# Mutational analysis of a nanobody designed against ribosomal protein L18e

The target was the archaeal 50S ribosomal protein L18e.

Target sequence: MTKTNKEVLQMITNLKNMESKLISRVADEISRTGKKGREVNLTRLNRFTKENETIIVPGKVLGGGDIDHKITISALKFSRGALSKLEKSGSKIVPLYELMKEPVQGKKIRIIG

Starting nanobody, numbered sequentially along the chain: QVQLVESGGGSVQAGGSLRLSCAASGSDFRLILVGWYRQAPGKQRELVAAIDSRGSTDYADFVKGRFTISRDNAKNTVYLQMNSLKPEDTAVYYCKALLLPRSSPNELRQYWGQGTQVTVSS

Co-folded model of the target and the binder:
């Protein structure tokens, strides 16, 4: 685990107290089962996203597969493998509340899961 | 397109009350979350209260029971009842909506209102 991956994991942990009840509510609202977290691997992300898209996964992102373009992504959880590969692709991992603070009207955020 | 229109702002003396409204109009959509934010001069915009599609609410700690967020699904409108107002509550209040268009149910969209001024004089 590189220093950069550790710094990303630490940033996610430090934002845990800023844990957004909004993340859980967004996941709840867009999940048909309510409590079931979705699991999405990088193969699926690579297949269904385009470079520079903004993505929400209402569940966990797994490290299976690869991603060959950069995205901006928020999820409830990331596996360590997913974090590493997303960083290598130049992708930006952001907390959901940061995505929701942007003042851009009508900003499209795709839901993959 | 979706439009968010805030109303209900104005000037009031400390201890008074105001009721802010945020009406969402436009194309077919599902409102996922509606929140009220405020921004005082020189400060960052901060969350005041939020309500989801099921009526579950959250409040910032500084609200301390003085404000109540509610929704009227028939009017597609969210309210912020503000009681026991203090000069510190002076700010521009914005509503924000997260929604899913029925035509694009996997594409979350966010919209902000233009803001409504609340001024609380001592």
């Amino acid at each position: 685990m590189t220093k950069t991956n550790k710094e990303v994991l630490q940033m996610i942990t430090n934002l845990k107290n800023m844990e957004s009840k909004l993340i859980s509510r967004v996941a709840d609202e867009i999940s048909r089962t309510g409590k079931k977290g979705r699991e999405v691997n990088l193969t699926r992300l690579n297949r269904f996203t385009k470079e520079n898209e903004t993505i929400i996964v209402p569940g966990k992102v797994l490290g299976g597969g690869d991603i060959d373009h950069k995205i901006t992504i928020s999820a409830l959880k990331f596996s360590r493998g997913a974090l590493s590969k997303l960083e290598k692709s130049g992708s930006k991992i952001v907390p959901l509340y940061e995505l929701m603070k942007e003042p851009v009207q009508g900003k499209k955020i795709r839901i993959i899961g | 397109q979706v439009q968010l229109v805030e109303s209900g702002g104005g000037s009031v003396q400390a201890g008074g009350s105001l009721r802010l409204s945020c009406a969402a109009s436009g194309s077919d959509f599902r409102l996922i979350l509606v929140g009220w934010y405020r921004q005082a001069p020189g400060k960052q915009r901060e969350l005041v209260a939020a309500i989801d599609s099921r009526g579950s609410t959250d409040y910032a700690d500084f609200v301390k029971g003085r404000f109540t967020i509610s929704r009227d699904n028939a009017k597609n409108t969210v309210y912020l009842q503000m009681n026991s107002l203090k000069p510190e509550d002076t700010a521009v209040y914005y509503c924000k909506a997260l929604l899913l268009p029925r035509s694009s149910p996997n594409e979350l969209r966010q919209y902000w209102g233009q803001g409504t001024q609340v001024t609380v004089s001592s």

All structures and binding effects were predictions drawn from modelled interfaces, not measurements.

## Trial 1: Glutamine 110 to threonine

Glutamine 110 in the binder's CDR3 was changed to threonine. Its original contacts were unknown, because the starting design, the initial reference, could not be placed reliably on the target. The mutation was predicted to be helpful, and the variant became the reference. Thr110 formed backbone hydrogen bonds with target Gly106 and Lys107, pairing CDR3 with a target strand. These main-chain bonds did not explain the advantage over glutamine.

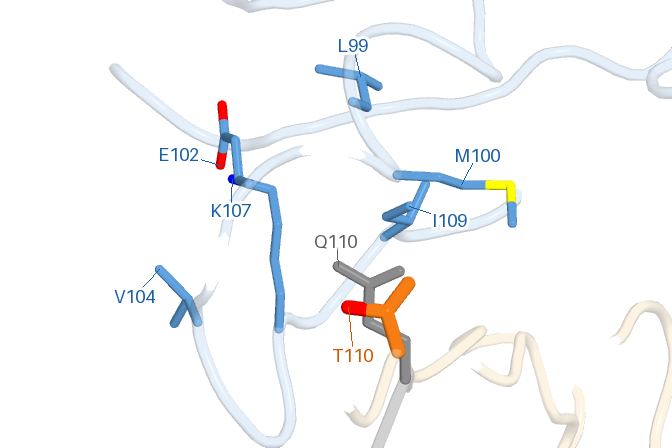
Glutamine 110 to threonine near target Met100, Glu102 and Lys107, with the old side chain gray, the new one orange and target residues blue. Here and below, any dashes link polar atoms that lie close in one sampled model; only those that persist from model to model count as bonds in the text.

## Trial 2: Serine 53 to leucine, proline 105 to glycine, asparagine 106 to serine

In CDR2, Ser53 had hydrogen-bonded to target Glu29. In CDR3, Pro105 had grazed target Ile111 and Asn106 had bonded to its backbone. Together, the mutations were predicted to be harmful and were dropped. Ser106 kept the backbone bond, Gly105 brushed target Ile30, and Leu53 merely rested against Glu29. Losing a hydrogen bond and loosening CDR3 with glycine may both have contributed.

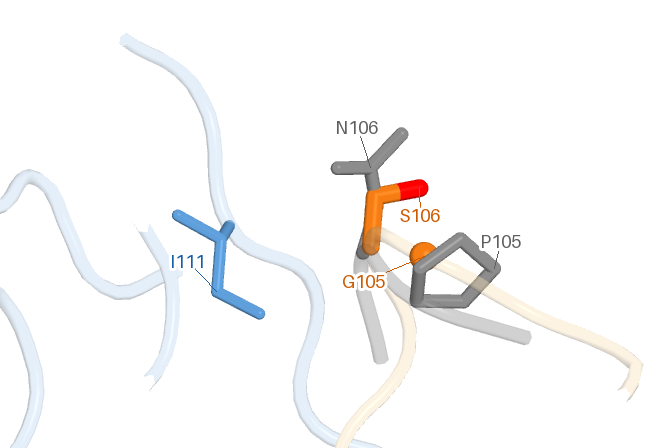
Asparagine 106 to serine and proline 105 to glycine, with target Ile111.

## Trial 3: Aspartate 58 to asparagine, arginine 109 to tyrosine

Asp58 in CDR2 had formed a salt bridge with target Lys21. Arg109 in CDR3 had bonded to the backbone of target Gly106 and lain against target Lys108. This pair was predicted to be helpful and entered the reference. Asn58 contacted target Met18, while Tyr109 kept the packing with Lys108. Removing a positive charge beside that lysine plausibly helped, although neither mutation was tested alone.

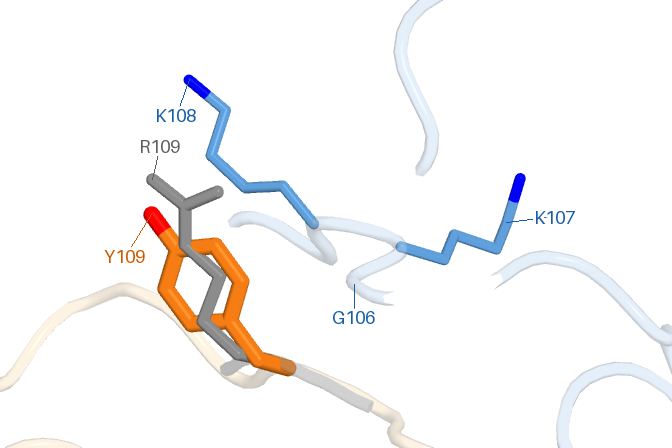
Arginine 109 to tyrosine, with target Gly106, Lys107 and Lys108.

## Trial 4: Aspartate 52 to arginine, serine 56 to threonine

Both positions lay in CDR2, facing a target helix. Asp52 had made a salt bridge with target Arg25, and Ser56 a hydrogen bond with target Lys21. The prediction was strongly harmful, and the reference stood. Arg52 reached target Asp28 and Glu29 through salt bridges but brought its positive charge close to Arg25, while Thr56 lost the Lys21 bond. Repulsion and the missing bond may have outweighed the new ion pairs.

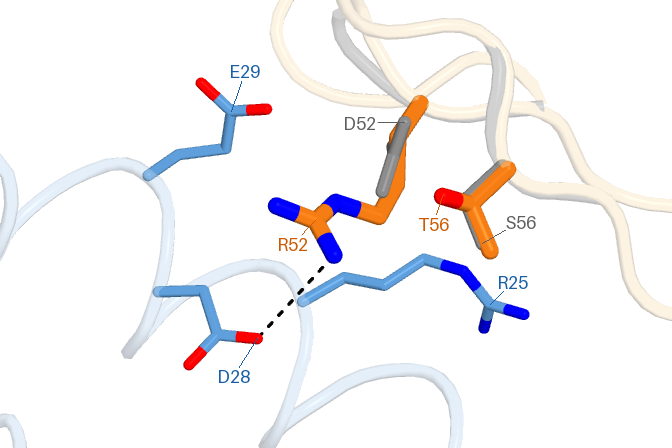
Aspartate 52 to arginine and serine 56 to threonine near target Arg25, Asp28 and Glu29, with the old binder laid onto the new pose.

## Trial 5: Leucine 98 to tryptophan

Leu98 in CDR3 had rested against target Met100. Tryptophan was predicted to be very harmful here and was discarded. It touched target Leu96, Leu99, Met100 and Ile109, but binder Leu108 lost contact with target Val26. The bulky ring probably displaced neighbouring packing, so wider hydrophobic contact did not mean a better fit.

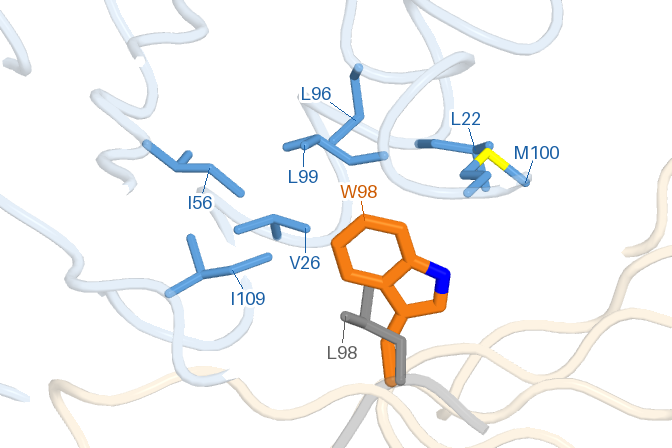
Leucine 98 to tryptophan among target Val26, Leu96, Leu99, Met100 and Ile109.

## Trial 6: Threonine 110 to leucine

Thr110 in CDR3 had supplied backbone bonds to target Gly106 and Lys107. Its replacement was predicted to be harmless, with no clear gain, so threonine stayed. Leu110 preserved the bonds and added packing with target Met100 and Glu102, while binder Trp112 lost contact with target Lys101 and Glu102. The gain and loss may have cancelled.

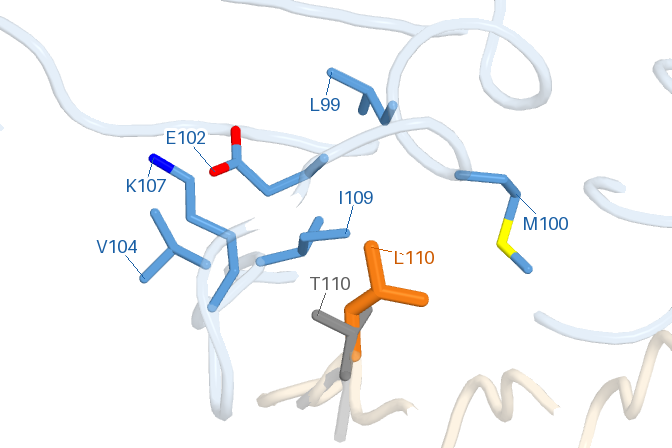
Threonine 110 to leucine near target Met100, Glu102 and Lys107.

## Trial 7: Leucine 33 to tryptophan, asparagine 106 to tryptophan, tyrosine 109 to aspartate

Leu33 in CDR1 had touched target Leu22. In CDR3, Asn106 had bonded to the backbone of target Ile111, and Tyr109 had lain along target Lys108. The combination was predicted to be severely harmful and was not kept. No dependable binding mode remained. Crowding by two tryptophans or loss of the tyrosine's packing could have been responsible.

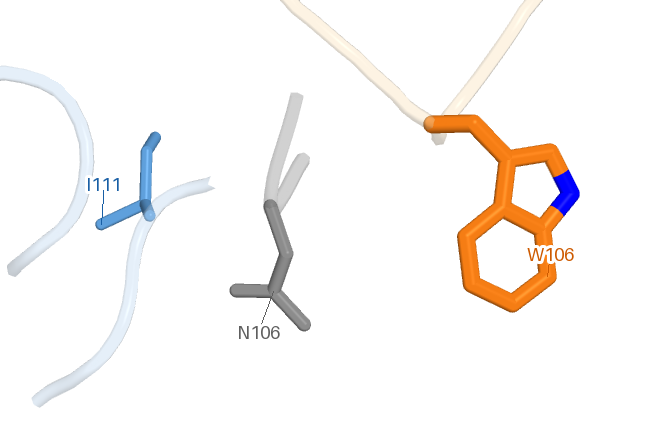
Asparagine 106 to tryptophan near target Ile111, with the variant laid onto the earlier design's pose.

## Trial 8: Aspartate 52 to asparagine

Asp52 in CDR2 had both packing and a salt bridge with target Arg25. Although similar in shape, asparagine was predicted to be highly harmful, and aspartate remained. The variant could not be positioned with confidence, suggesting that a side chain this short relied on its negative charge to hold Arg25.

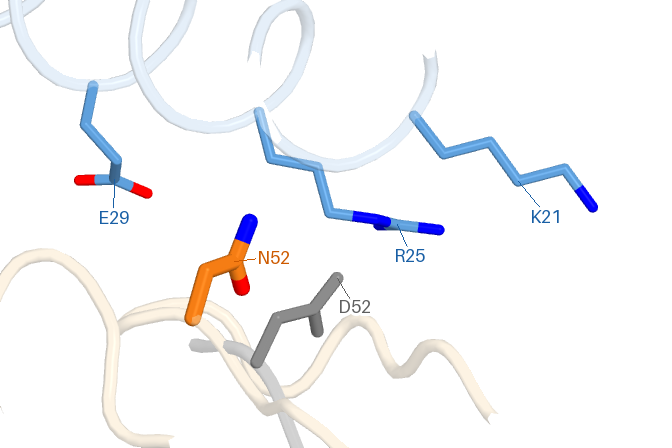
Aspartate 52 to asparagine near target Lys21, Arg25 and Glu29.

## Trial 9: Aspartate 52 to tyrosine, asparagine 106 to aspartate, glutamate 107 to tyrosine

Asp52 in CDR2 had paired with target Arg25. In CDR3, Asn106 had bonded to the backbone of target Ile111, and Glu107 had touched target Lys108. These mutations were predicted to be very helpful, and all three joined the reference.

Tyr52 lay against target Leu22 and Arg25, and Tyr107 against target Lys108 and Arg110. Asp106 kept the backbone bond and added a salt bridge to target Lys36. Binder Leu98 and Leu108 also gained packing with target Val26 and Ile30, respectively. Aromatic rings can cover the aliphatic stems and cationic tips of arginine and lysine, which may explain part of the shared gain.

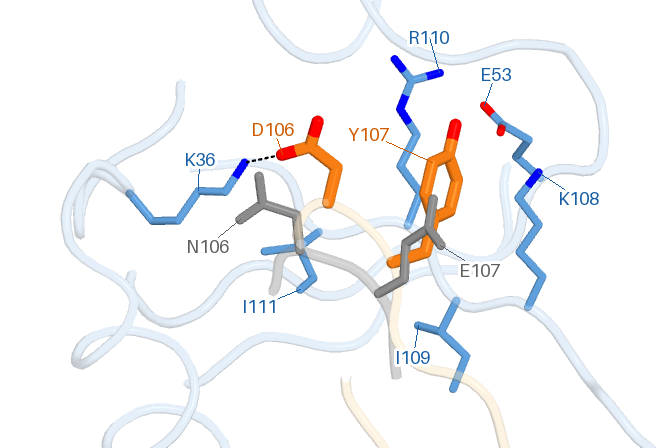
Glutamate 107 to tyrosine and asparagine 106 to aspartate, with target Lys36, Lys108, Arg110 and Ile111.

## Trial 10: Tyrosine 52 to serine, arginine 102 to tyrosine, serine 104 to asparagine

Tyr52 in CDR2 had covered target Leu22 and Arg25, whereas Arg102 and Ser104 in CDR3 had no lasting target contact. A strongly harmful effect was predicted, leaving the reference unchanged. Ser52 touched only Arg25, and the new CDR3 residues stayed clear of the target. Loss of the ring at position 52 was the likeliest cause.

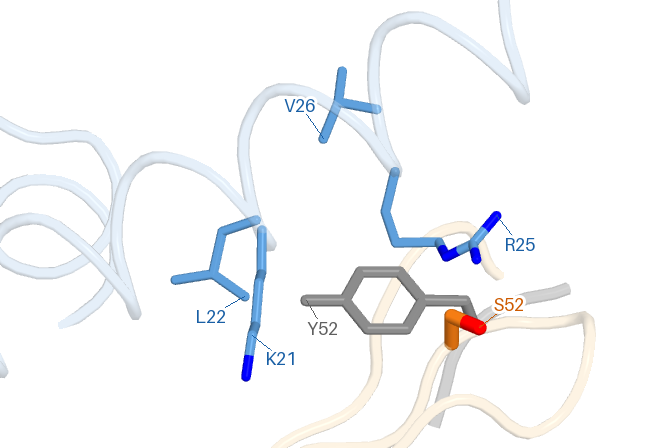
Tyrosine 52 to serine near target Leu22 and Arg25.

## Trial 11: Leucine 31 to phenylalanine, isoleucine 32 to arginine, tyrosine 52 to serine

In CDR1, Leu31 had made no persistent contact and Ile32 had rested against target Glu29. Tyr52 had lain over target Leu22 and Arg25. The set was predicted to be very harmful and was rejected. Binder Arg32 formed a salt bridge with Glu29 and bonded to its backbone, but approached the target's own Arg32. Ser52 only skimmed the helix, and Phe31 found no partner. The ion pair apparently could not offset lost packing and nearby like charge.

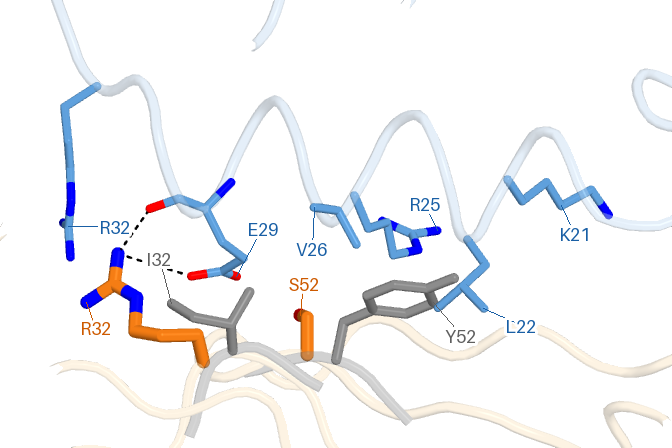
Tyrosine 52 to serine and isoleucine 32 to arginine, with target Leu22, Arg25, Glu29 and Arg32.

## Trial 12: Isoleucine 32 to arginine

Ile32 in CDR1 had contacted target Glu29. Alone, the mutation was predicted to be severely harmful, so isoleucine was retained. The model gave no trustworthy placement. Since arginine had reached Glu29 when position 52 was serine, it may have lacked room with Tyr52 present.

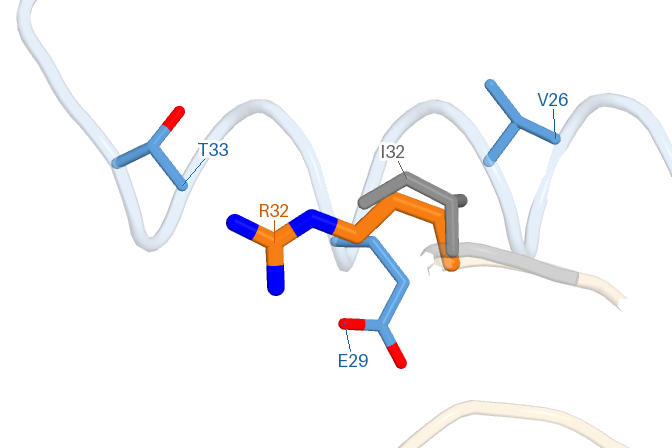
Isoleucine 32 to arginine near target Val26, Glu29 and Thr33.

## Trial 13: Isoleucine 32 to arginine, leucine 99 to alanine, arginine 102 to tyrosine

Ile32 had leaned on target Glu29, while Leu99 and Arg102 in CDR3 had no stable partners on the target. This variant was discarded after a strongly harmful prediction. Its position on the target was uncertain. Arginine at binder position 32 had produced that result alone, so little could be learned about the other mutations.

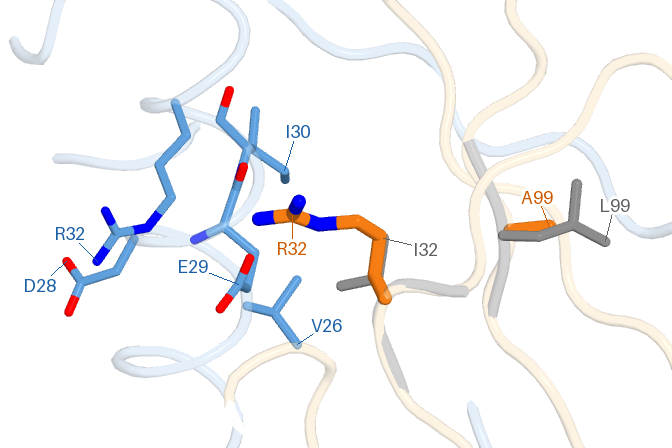
Isoleucine 32 to arginine and leucine 99 to alanine near target Val26, Glu29 and Ile30, with the variant laid onto the earlier design's pose.

## Trial 14: Tyrosine 52 to serine

Tyr52 in CDR2 had spanned target Leu22 and Arg25. Serine by itself was predicted to be highly harmful, and tyrosine stayed. Ser52 retained contact only with Arg25, and new packing by binder Leu33 and Ser56 did not compensate. Serine offered neither aspartate's charge nor tyrosine's broad surface, which probably explained the cost.

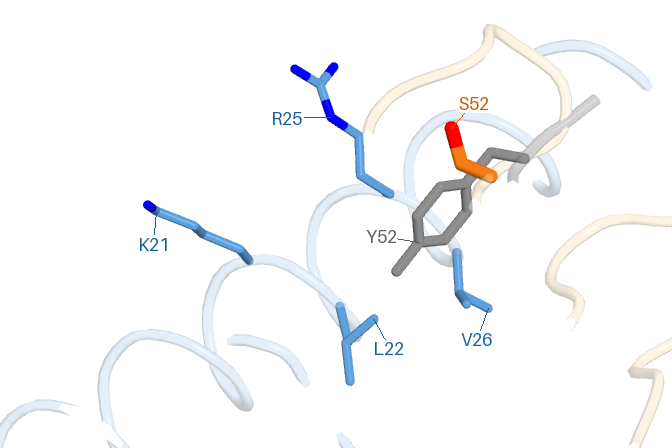
Tyrosine 52 to serine, with target Lys21, Leu22, Arg25 and Val26.

## Trial 15: Isoleucine 32 to arginine, tyrosine 52 to serine, serine 104 to asparagine

Ile32 had touched target Glu29, Tyr52 had covered target Leu22 and Arg25, and Ser104 had lacked a steady contact. The three mutations were predicted to be harmful and were not adopted. Binder Arg32 formed a salt bridge with Glu29, Ser52 made only glancing contacts, and Asn104 remained unengaged. Binder Arg30 and Ser56 lost their hydrogen bonds to the helix, probably adding to the cost of removing the ring.

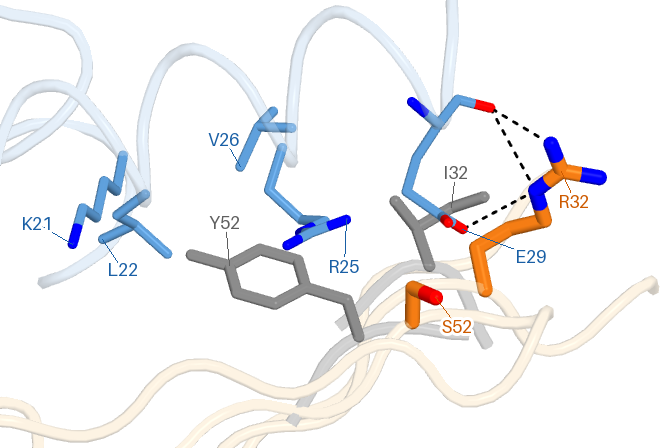
Tyrosine 52 to serine and isoleucine 32 to arginine near target Leu22, Arg25 and Glu29.

## Trial 16: Tyrosine 107 to aspartate

Tyr107 in CDR3 had lain across target Lys108 and Arg110. Aspartate was predicted to be very harmful, and the reference was kept. Asp107 still touched Lys108 and formed a salt bridge with Arg110, but binder Leu108 lost target Ile30 and binder Arg30 lost its bond to target Glu29. Aromatic packing appeared to seat the loop better than an ion pair did.

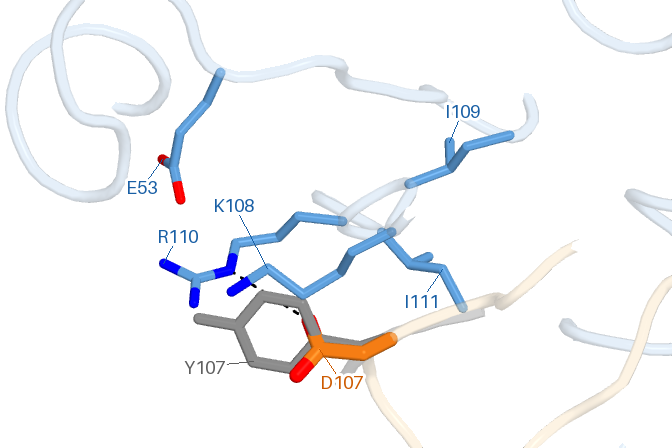
Tyrosine 107 to aspartate near target Lys108 and Arg110.

## Trial 17: Isoleucine 32 to arginine, tyrosine 52 to serine

Ile32 in CDR1 had contacted target Glu29, and Tyr52 in CDR2 target Leu22 and Arg25. The pair was predicted to be harmful, though less so than either mutation alone, and was dropped. Contacts matched trial 15, including the salt bridge from binder Arg32 to Glu29, suggesting that Asn104 had mattered little. Serine may have made room for arginine, which recovered only part of the loss.

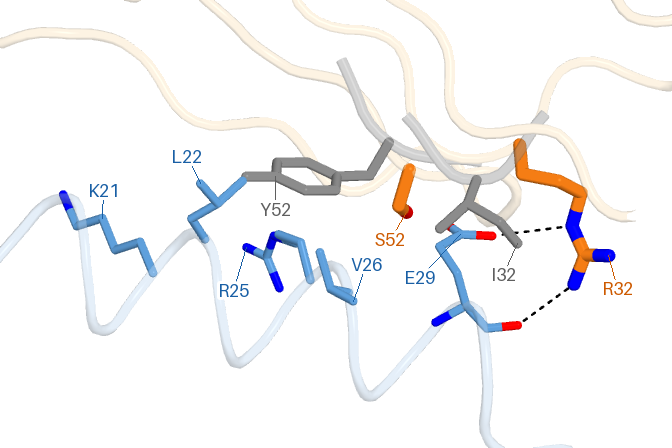
Tyrosine 52 to serine and isoleucine 32 to arginine, with target Leu22, Arg25, Val26 and Glu29.

## Final design

The best design came from trial 9 and carried Tyr52, Asn58, Asp106, Tyr107, Tyr109 and Thr110. It had a confidently modelled interface and was predicted to be far better than the start.

Final sequence: QVQLVESGGGSVQAGGSLRLSCAASGSDFRLILVGWYRQAPGKQRELVAAIYSRGSTNYADFVKGRFTISRDNAKNTVYLQMNSLKPEDTAVYYCKALLLPRSSPDYLYTYWGQGTQVTVSS

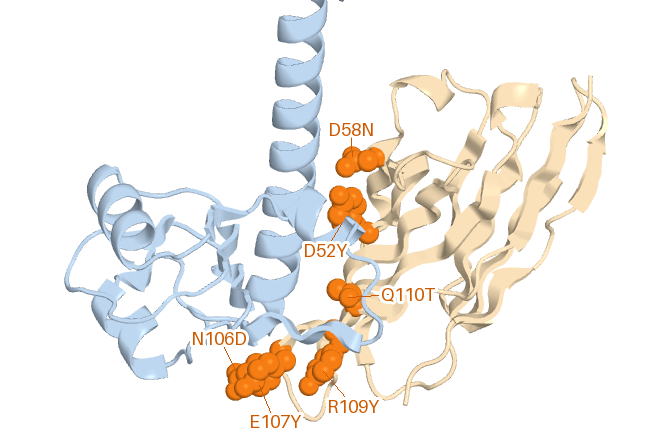
The final complex, with the target pale blue, the binder pale orange and side chains differing from the start as orange spheres.

## What the predictions favored

The predictions favored a CDR3 that paired with the target's C-terminal strand through backbone bonds from binder positions 106, 108 and 110. Position 110 accepted threonine or leucine. Tyrosines at 107 and 109 covered the basic side chains of target Lys108 and Arg110, and binder Asp106 met target Lys36, although only Tyr107 among these was tested singly. Binder Leu98 and Leu108 fitted the hydrophobic surface around target Val26, Ile30, Ile56 and Met100, with framework Trp112 against the target loop at Lys101 to Pro103.

On the target helix, the favored arrangement placed binder Tyr52 over Leu22 and Arg25, Ile32 against Glu29, and serines at 53 and 56 as hydrogen-bond partners. The predictions argued against small neutral residues at binder position 52, and probably a positive one, as well as arginine at 32, tryptophan at 98 and aspartate at 107. Despite the target's many charges, they disfavored trading well-fitted packing for a salt bridge.